User: The target is a nucleotidyltransferase from the Terrabacteria group, and the binder is an antibody Fv.
Target sequence: MATKVKEKGRPKTLAEIRRILKAHKAELAAQYGVQRIAVFGSYARGEATPESDLDLLVEFSPSPGLLKFVELERRLSELLGVKVELVTPKAIKPHIGERVLEEIIEV
Starting heavy and light chains, each numbered sequentially from its first residue: VH: QVQLVQSGAEVKKPGASVKVSCKASGYSINSFLHGWFRQAPGQGLEWIGDILILFNYRNYNEIFKGKATMTADTSTNTAYMELSSLRSEDTAVYYCSRIVRGGSSDYWGQGTLVTVSS VL: DIQMTQRPDSLSASVGDRVTMSCKSSQSLLNEKSGKNGLTWYQQKPGQPPKLLIYWADTLESGVPDRFSGSGSGTDFTFTISSLQPEDIATYYCQNTGSTVSTFGQGTKVEIK

Structure prediction before any mutation:
Amino acid sequence: MATKVKEKGRPKTLAEIRRILKAHKAELAAQYGVQRIAVFGSYARGEATPESDLDLLVEFSPSPGLLKFVELERRLSELLGVKVELVTPKAIKPHIGERVLEEIIEV
Amino acid sequence: QVQLVQSGAEVKKPGASVKVSCKASGYSINSFLHGWFRQAPGQGLEWIGDILILFNYRNYNEIFKGKATMTADTSTNTAYMELSSLRSEDTAVYYCSRIVRGGSSDYWGQGTLVTVSS
Amino acid sequence: DIQMTQRPDSLSASVGDRVTMSCKSSQSLLNEKSGKNGLTWYQQKPGQPPKLLIYWADTLESGVPDRFSGSGSGTDFTFTISSLQPEDIATYYCQNTGSTVSTFGQGTKVEIK
């Protein structure tokens, strides 16, 4: 008899993600140079599962170094309670980030 | 019902410029990557460039840098592509498209014939 | 830039025939991380824009009849119409859609005998 239901909780909604990100925009701009941020992928489509990564598209001014980029990705994962995959506009078409890039939703 | 409607055919003289419009309906042009292409009469397709309007990001085919300019007006939900210094070999049907999964174009405008002749 | 070569340039077949054509790229289109190939197939009839048939080399676009299929990986790709219909008279193009620079094959024109 299985006892458990292993619960991860439902994924945050797009609205919840946008609210959290909007609340931290000043910090992200000041500390990491984030100029613009948008949601794409399963969260933007309303198809996210508890195992889904959150896909975020970001524009920087100025562009961060690799270390700051990794720090930002980790910081966003902490803020949102989900693994964040961070993508720049230049990386959209290369196969590395080849995902279902359909609608993107500005934060 | 997603649709892309382009401006009508144009006849231009060498040295002139042309600006082709691409009006989207059924979605926000800000929310998708868009491509521009051309096809000379009886020939295959040629990629001009892509634009990500929300991020003000443009990626041009090298042969069109300095010749093509992609812009957009979000208040009218319309993308534009302007070609300068037209020559007879620029005679083609020009297409806009919406870019989605795998970099594929799921919706295309009907095409705009630009004829460059003396 | 990645060169895309389609073969044959044209073909002629009877209604009901199985039709195949190839698309070869000068560099691999396989994304090692995703396992997907950035290769797209379009159908184009005279006077019309291209119509999306297949993306990621083998994934059928919604609403496209299942007599159309794609296969292959890396540099060698095949497009198949399992049973040619009269409405399939068109030119078929492959496109590199997996890199920042996009290129098309020259097309394969399909005619009915």
All structures and effects discussed here are computed by a structure prediction model, and no experiment has confirmed them.

The first mutant combines heavy F32L, heavy I99V and light W56H. In the parent, F32 (CDR-H1) lies against target E102 and E103, I99 (CDR-H3) grazes L101, and W56 (CDR-L2) covers R99 and V100. Should we expect the binder to improve?

Reply: No, a decline is expected. L32 keeps E102 but loses E103, V99 still only grazes L101, and H56 leaves R99 and V100 for slight contact with G97 and E98. Heavy S31 also loses its side-chain hydrogen bond to the I104 backbone. The likely reason is lost aromatic surface at two positions, though the edits can't be separated. The parent stays.

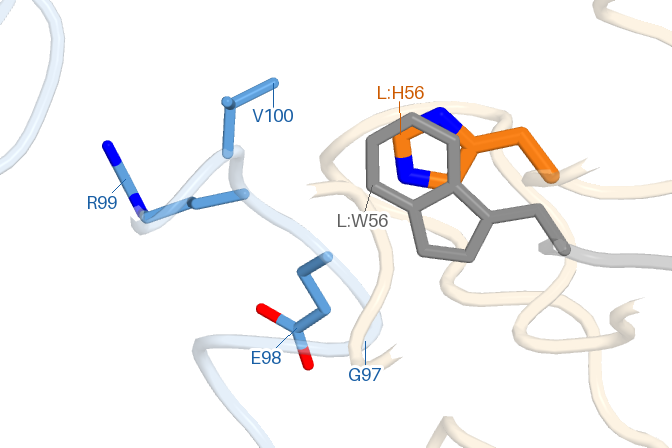
Light W56H, with the old side chain in gray, the new one in orange and target residues G97, E98, R99 and V100 in blue. Throughout, dashed lines are the polar contacts of just the one model drawn; the text follows the consensus of the predictions, so the two can differ.

User: Next, heavy L54H, light K36A and light G98S. L54 (CDR-H2) packs against target R36, I104 and E106, and its backbone hydrogen-bonds to R36. K36 (CDR-L1) has no lasting contact, and G98 (CDR-L3) brushes K93 and P94. How would you characterise the effect on binding?

Reply: Strongly unfavourable, by prediction. H54 keeps the backbone bond to R36 and gains a hydrogen bond to E106, but its packing is gone. A36 just reaches G97, S98 touches nothing firmly, and heavy D50 no longer packs against K93. Perhaps a polar ring replaces leucine's greasy contact poorly, and one new hydrogen bond doesn't make up for it. The parent is unchanged.

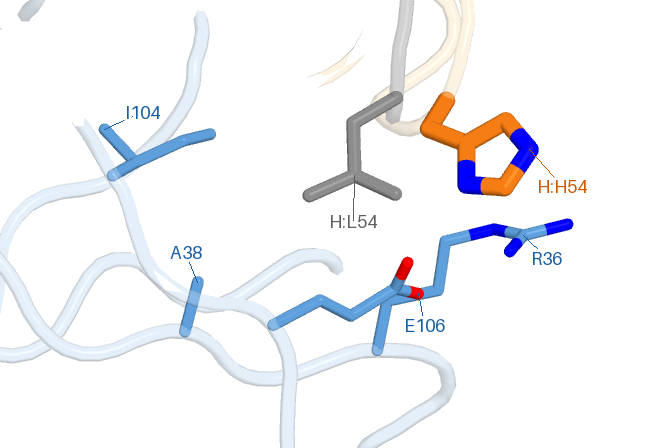
Heavy L54H beside target residues R36, A38, I104 and E106.

User: Consider heavy S31R, light N31W and light G98L. Heavy S31 (CDR-H1) packs on target E103 and hydrogen-bonds to the I104 backbone through both its side chain and its own backbone. Light N31 (CDR-L1) skims G97 and E98, while G98 lightly meets K93 and P94. Does this mutant bind more tightly than the parent?

Reply: No, it is predicted to bind far less tightly. R31 forms a salt bridge with E103 and reaches I105, but only the backbone bond to I104 survives. W31 packs on I96 and E98, L98 finds no steady partner, and light T100 swaps P94 for K93. The added contacts don't explain the loss; three much larger side chains may simply fit badly. The parent remains.

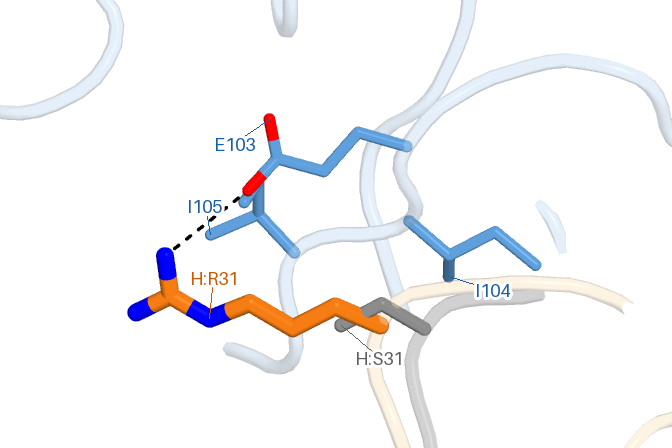
Heavy S31R facing target residues E103, I104 and I105.

User: What about heavy R101K, light N31I and light N37A? R101 (CDR-H3) packs on target V100 and forms a salt bridge with E102. Light N31 only skims G97 and E98, and N37 (CDR-L1) is out of contact. Would an improvement be expected?

Reply: No, no meaningful change is expected. K101 keeps both the V100 contact and the salt bridge, I31 settles more firmly on G97 and E98, and A37 remains out of contact. Light W56 trades its V100 packing for a side-chain hydrogen bond to the G97 backbone. Lysine carries the same positive charge as arginine, which probably explains why E102 stays satisfied. With no gain, the parent is kept.

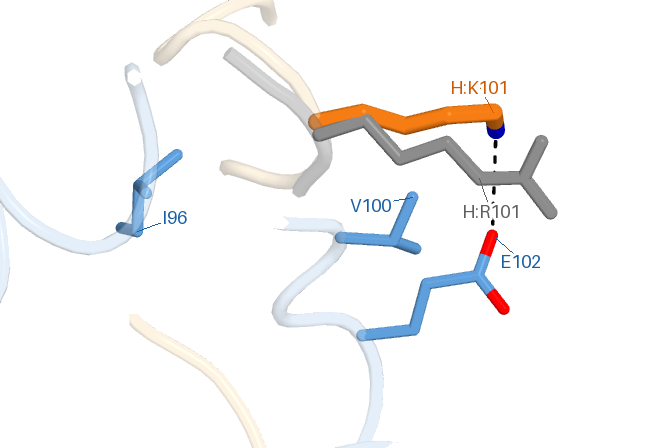
Heavy R101K near target residues I96, V100 and E102.

User: Now take heavy G103T, light L30I and light T97Y. G103 (CDR-H3) and L30 (CDR-L1) have no steady target contact, and T97 (CDR-L3) grazes K93. What is the effect on binding?

Reply: Neutral: predicted binding is essentially unaltered. T103 and I30 still make no lasting contact, and Y97 only grazes K93 despite its size. The modelled pose shifts and D50 loses its packing on K93. The flat result fits edits at places that carry little of this interface. The parent stands.

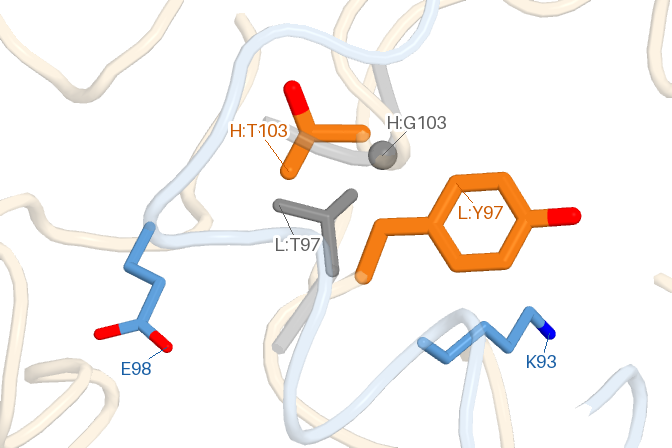
Light T97Y and heavy G103T, with target residues K93 and E98.

User: Try heavy S31Y, heavy F32H and heavy G103R. S31 has its E103 packing and paired hydrogen bonds to I104, F32 lies on E102 and E103, and G103 is free of the target. Is this mutant a tighter binder than the parent?

Reply: No, much less tight, according to the prediction. The model doesn't settle on a trustworthy binding position, so no new contacts can be read for Y31, H32 or R103. One plausible reason is that the large Y31 and the more polar H32 disturb the CDR-H1 contact together, but R103 may contribute too. The parent isn't replaced.

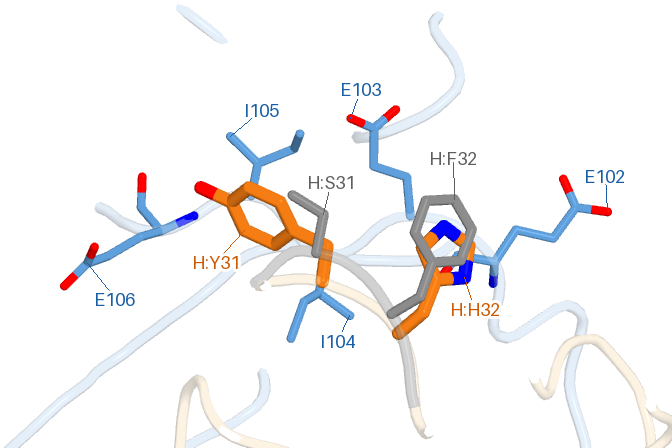
Heavy S31Y and F32H laid onto the earlier design's pose, near target residues E102, E103, I104, I105 and E106.

User: A milder set: heavy S31T, heavy F32I and heavy R101I. The old residues supply the I104 hydrogen bonds, the packing on E102 and E103, and the salt bridge with E102. Should we expect a better binder?

Reply: No, expect a decline. T31 packs on I104 without either hydrogen bond, I32 just meets E102, and I101 moves onto G97, E98 and R99. The pose shifts as well. Isoleucine has no charge to pair with E102, which likely contributes, though the CDR-H1 edits change at the same time. We keep the parent.

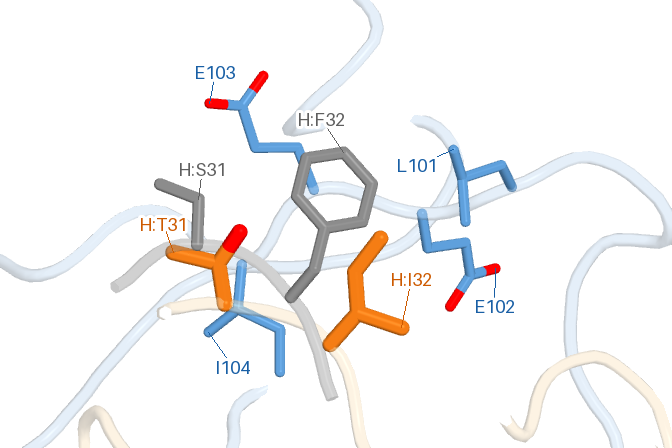
Heavy S31T and F32I, with target residues L101, E102, E103 and I104.

User: Next come heavy L33M, heavy R58P and heavy S104A. L33 (CDR-H1) packs on target K93, while R58 (CDR-H2) and S104 (CDR-H3) have no steady contact. How does this affect binding?

Reply: Favourably: binding is predicted to improve. Yet M33 makes the same K93 contact, P58 and A104 still touch nothing firmly, and light T100 even loses its packing on P94. The contacts don't account for the gain, and no single edit can claim it. All three edits carry forward into the new parent.

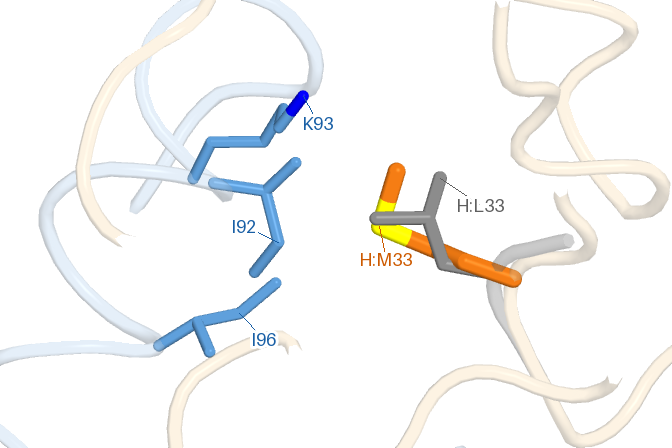
Heavy L33M beside target residues I92, K93 and I96.

User: On that new parent, consider light T59K, light T97V and light S102D. T59 (CDR-L2) and S102 (CDR-L3) lack steady contacts, and T97 grazes I96. Does the mutant bind more tightly?

Reply: Yes, far more tightly, by prediction. D102 forms a salt bridge with K93, and the backbone of V97 hydrogen-bonds to that of G97; K59 remains out of contact. Heavy W47 and N59 now pack on K93, although M33 leaves it. Elsewhere, R101 loses a backbone bond to L101 and sits near the like-charged R45, and light K33 loses E98. An acid opposite a lysine is a sensible source of the gain, but the edits weren't separated. All three join the parent.

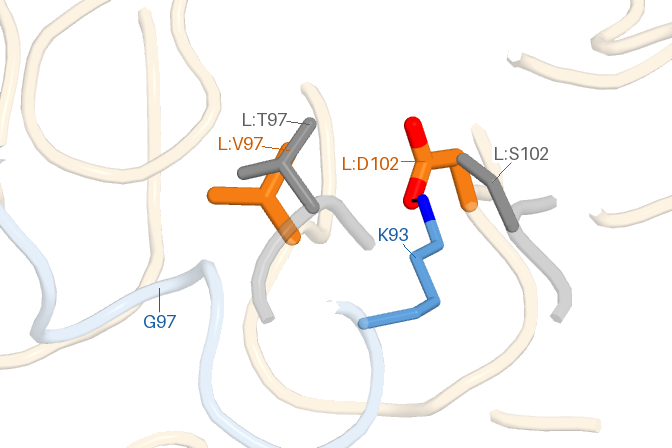
Light T97V and S102D, with target residues K93 and G97.

User: Now heavy F55G, heavy Y57F and light S99R. In the current parent, F55 (CDR-H2) packs across target R36, A38, L57, E59 and P89. Y57 (CDR-H2) covers P89 and K90, and S99 (CDR-L3) grazes K93. Is improvement expected?

Reply: No, a large decline is expected. G55 barely reaches R36, F57 keeps P89 but not K90, and R99 has no steady partner. The pose shifts, W47 and N59 come away from K93, and heavy L52 loses P89. Glycine has no side chain to fill the space of a phenyl ring, a likely contributor. The parent holds.

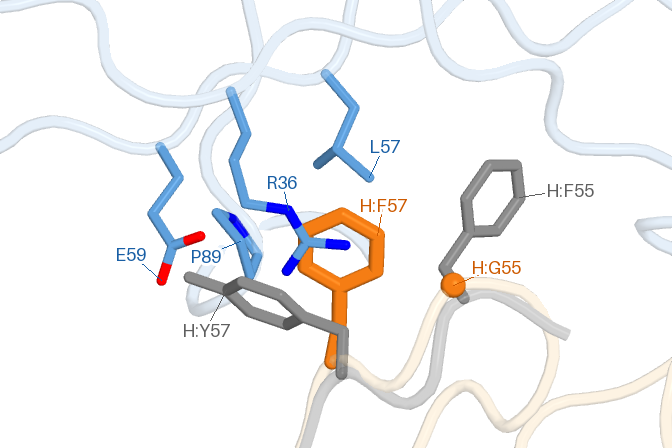
Heavy F55G and Y57F, the old binder laid onto the new pose, near target residues R36, L57, E59 and P89.

User: Then heavy N59D, light N31T and light G38H. N59 (CDR-H2) packs on K93, light N31 packs on and hydrogen-bonds to E98, and G38 (CDR-L1) skims G97. What would this do to binding?

Reply: It is strongly unfavourable in the prediction. D59 only grazes K93, with no salt bridge; T31 keeps E98 but loses the hydrogen bond; H38 packs on G97 and E98. V97 loses its backbone bond to G97, and W56 loses V100. The bulk of H38 may disturb that loop, though this isn't isolated. The parent is retained.

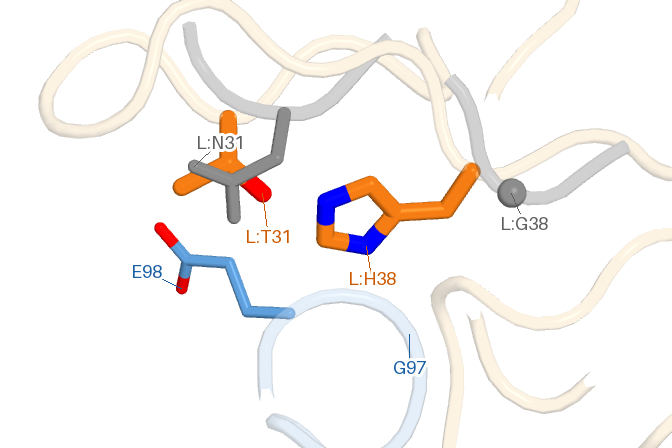
Light N31T and G38H against target residues G97 and E98.

User: How about heavy F32I, heavy Y57N and light T100P? F32 lies on E102 and E103, Y57 on P89 and K90, and T100 (CDR-L3) on P94. Is the result tighter than the parent?

Reply: No, it is predicted to be less tight. I32 keeps only E102. N57 packs on P89 and hydrogen-bonds to its backbone, but leaves K90, while P100 still meets P94. S31 loses its side-chain bond to I104, and R101 its packing on E102. Two aromatic rings are gone, which plausibly weakens the contact. The parent stays in place.

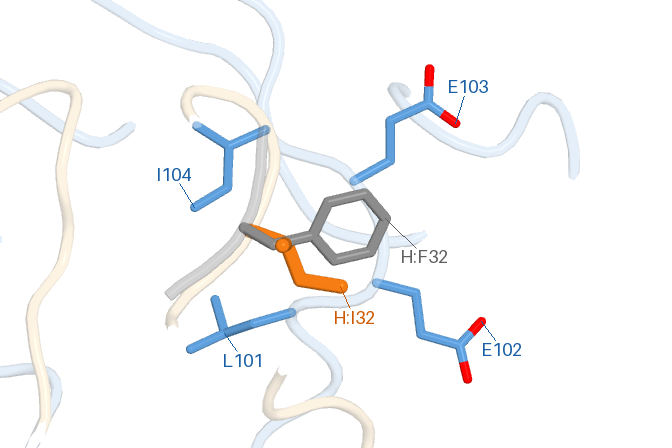
Heavy F32I near target residues L101, E102, E103 and I104.

User: Try heavy F32M, heavy F55S and heavy Y57F, changing the same E102/E103 contact, the broad F55 contact and the P89/K90 contact. Would the binder improve?

Reply: No, expect a large decline. M32 turns to L101, S55 retains only E59, and F57 keeps both P89 and K90. Light K33 gains a salt bridge with E85, but S31 loses its side-chain bond to I104 and W47 leaves K93. Small, polar serine probably can't replace the packing of F55, although M32 changes too. The parent is unaffected.

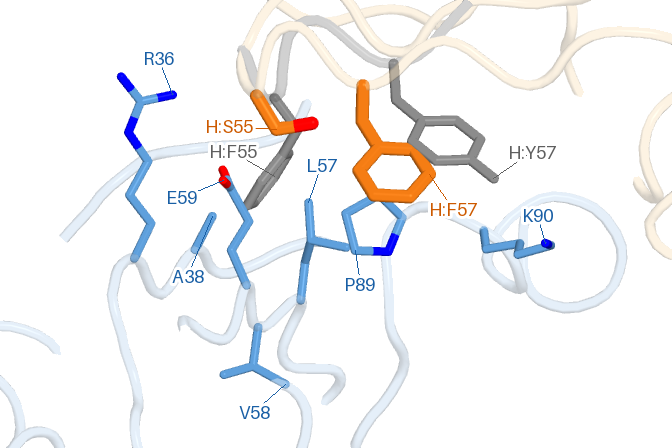
Heavy F55S and Y57F, with target residues R36, A38, L57, V58, E59, P89 and K90.

User: Next, heavy F32W, heavy L52G and heavy F55L. F32 and F55 have the contacts just described, and L52 (CDR-H2) packs on L57 and P89. How is binding affected?

Reply: Very unfavourably, by prediction. The model places the mutant without confidence, so contacts for W32, G52 and L55 can't be trusted. Losing the L52 side chain and the F55 ring together likely thins the greasy CDR-H2 contact, while W32 adds bulk nearby. None can be blamed alone. The parent continues.

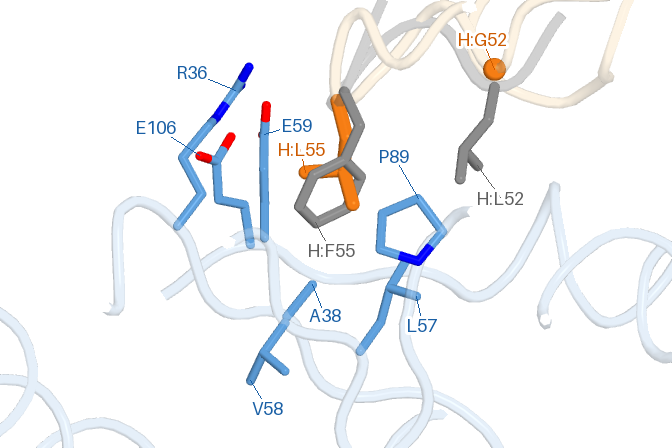
Heavy F55L and L52G near target residues R36, A38, L57, V58, E59, P89 and E106.

User: What of heavy F32Y, heavy Y57L and heavy R101S? The first two alter the E102/E103 and P89/K90 contacts. R101 packs on V100 and E102 and pairs with E102, but also sits near the like-charged R45. Does this mutant outbind the parent?

Reply: No, it is predicted to bind less tightly. Y32 keeps its packing and adds a side-chain hydrogen bond to the E102 backbone, and L57 keeps P89 and K90. S101 packs on V100 and hydrogen-bonds to E102 and the L101 backbone. Losing the salt bridge probably costs more than leaving R45 gains, but the edits are confounded. The parent is kept.

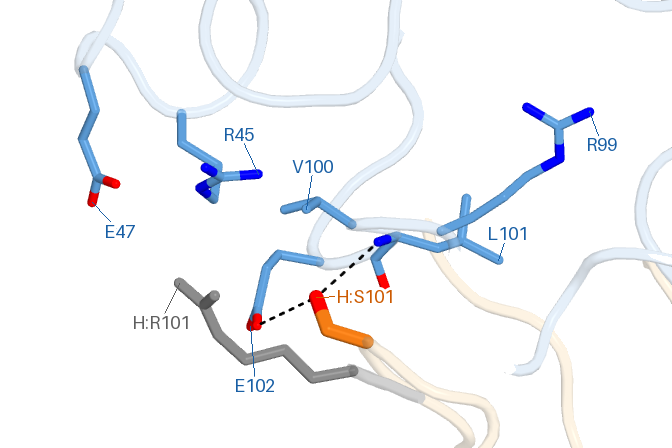
Heavy R101S among target residues R45, E47, R99, V100, L101 and E102.

User: Consider heavy I29L, light K36I and light T100S. I29 (CDR-H1) has no steady contact, K36 now packs on E98, and T100 packs on P94. Should we expect a gain?

Reply: No, a steep decline is expected. L29 stays out of contact, I36 merely grazes I96, and S100 only skims K93 and P94. W47 leaves K93 and R101 loses V100, despite a new backbone bond between heavy G102 and L101. K36I removes a positive charge near E98, a possible contributor. The parent doesn't change.

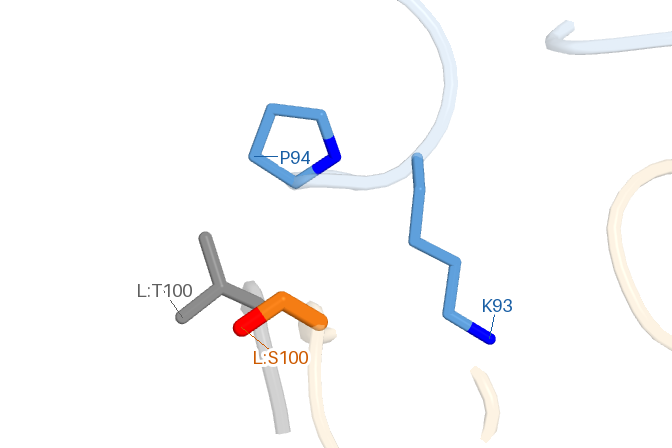
Light T100S beside target residues K93 and P94.

User: And heavy V100T, heavy G103F and light T100S? Heavy V100 (CDR-H3) packs on E102, G103 has a backbone-to-backbone hydrogen bond with I96, and light T100 meets P94. What is the effect?

Reply: Strongly unfavourable, as predicted. T100 on the heavy chain only grazes L101 and E102, and S100 on the light chain grazes K93. F103 packs on I92, K93, I96 and L101, but its backbone bond is gone, and W47, D50 and N59 all lose packing on K93. The bulky phenyl ring may crowd out that cluster. The parent survives again.

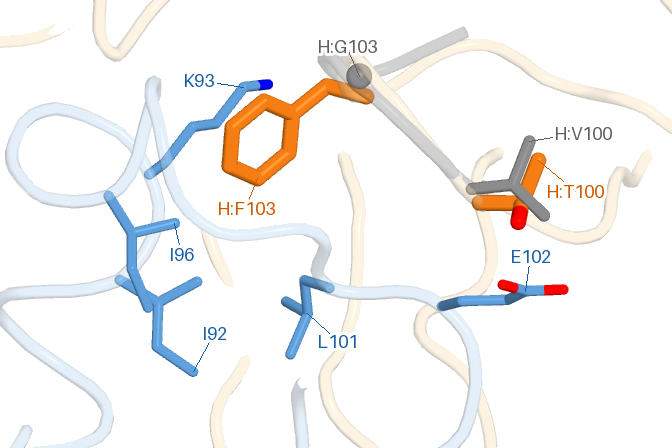
Heavy G103F and V100T, with target residues I92, K93, I96, L101 and E102.

User: Which design is best overall?

Reply: The best predicted design is the parent carrying heavy L33M, R58P and S104A plus light T59K, T97V and S102D. It is predicted to be far better than the start.
Final heavy and light chains: VH: QVQLVQSGAEVKKPGASVKVSCKASGYSINSFMHGWFRQAPGQGLEWIGDILILFNYPNYNEIFKGKATMTADTSTNTAYMELSSLRSEDTAVYYCSRIVRGGASDYWGQGTLVTVSS VL: DIQMTQRPDSLSASVGDRVTMSCKSSQSLLNEKSGKNGLTWYQQKPGQPPKLLIYWADKLESGVPDRFSGSGSGTDFTFTISSLQPEDIATYYCQNVGSTVDTFGQGTKVEIK

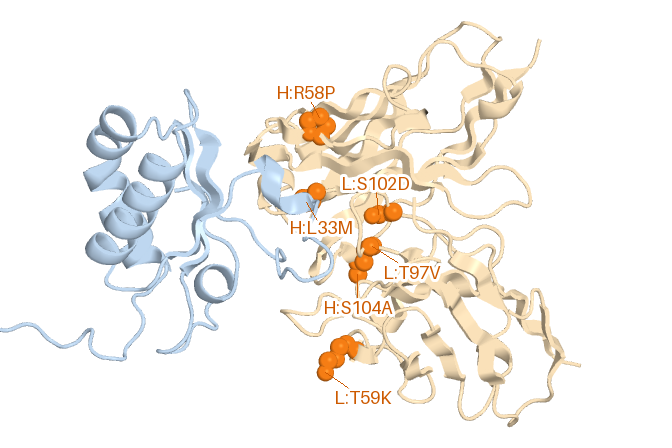
The whole final complex, target in pale blue and binder in pale orange, with side chains that differ from the start as orange spheres.

User: So what does this target want from a binder?

Reply: The predictions favor a greasy CDR-H2 surface over target R36, L57 and P89. Keep heavy F55 large and aromatic: G, S and L all appear in heavily losing mutants. Keep L52 and L54 greasy too, on thinner evidence. Y57 is less clear, since F, N and L often preserve its contacts yet never come with a gain.

Around K93, they favor acids at heavy D50 and light D102, with W47 and N59 packed alongside. More acid isn't automatically better, as N59D shows. Near E102, a positive charge at heavy 101 suits the site: lysine holds level, while I and S accompany declines.

In CDR-H1, keep F32, where L, H, I, M, W and Y all accompany losses, and small S31, whose hydrogen bonds reach I104. On the light chain, W56, K36 and T100 are best left alone, and V97 allows a backbone bond to G97.

Avoid bulk at heavy G103, where F and R accompany large losses although T was neutral in the starting design. Be wary of trading packing for a lone new polar contact. Because edits came in groups, these are preferences to test singly, not settled rules.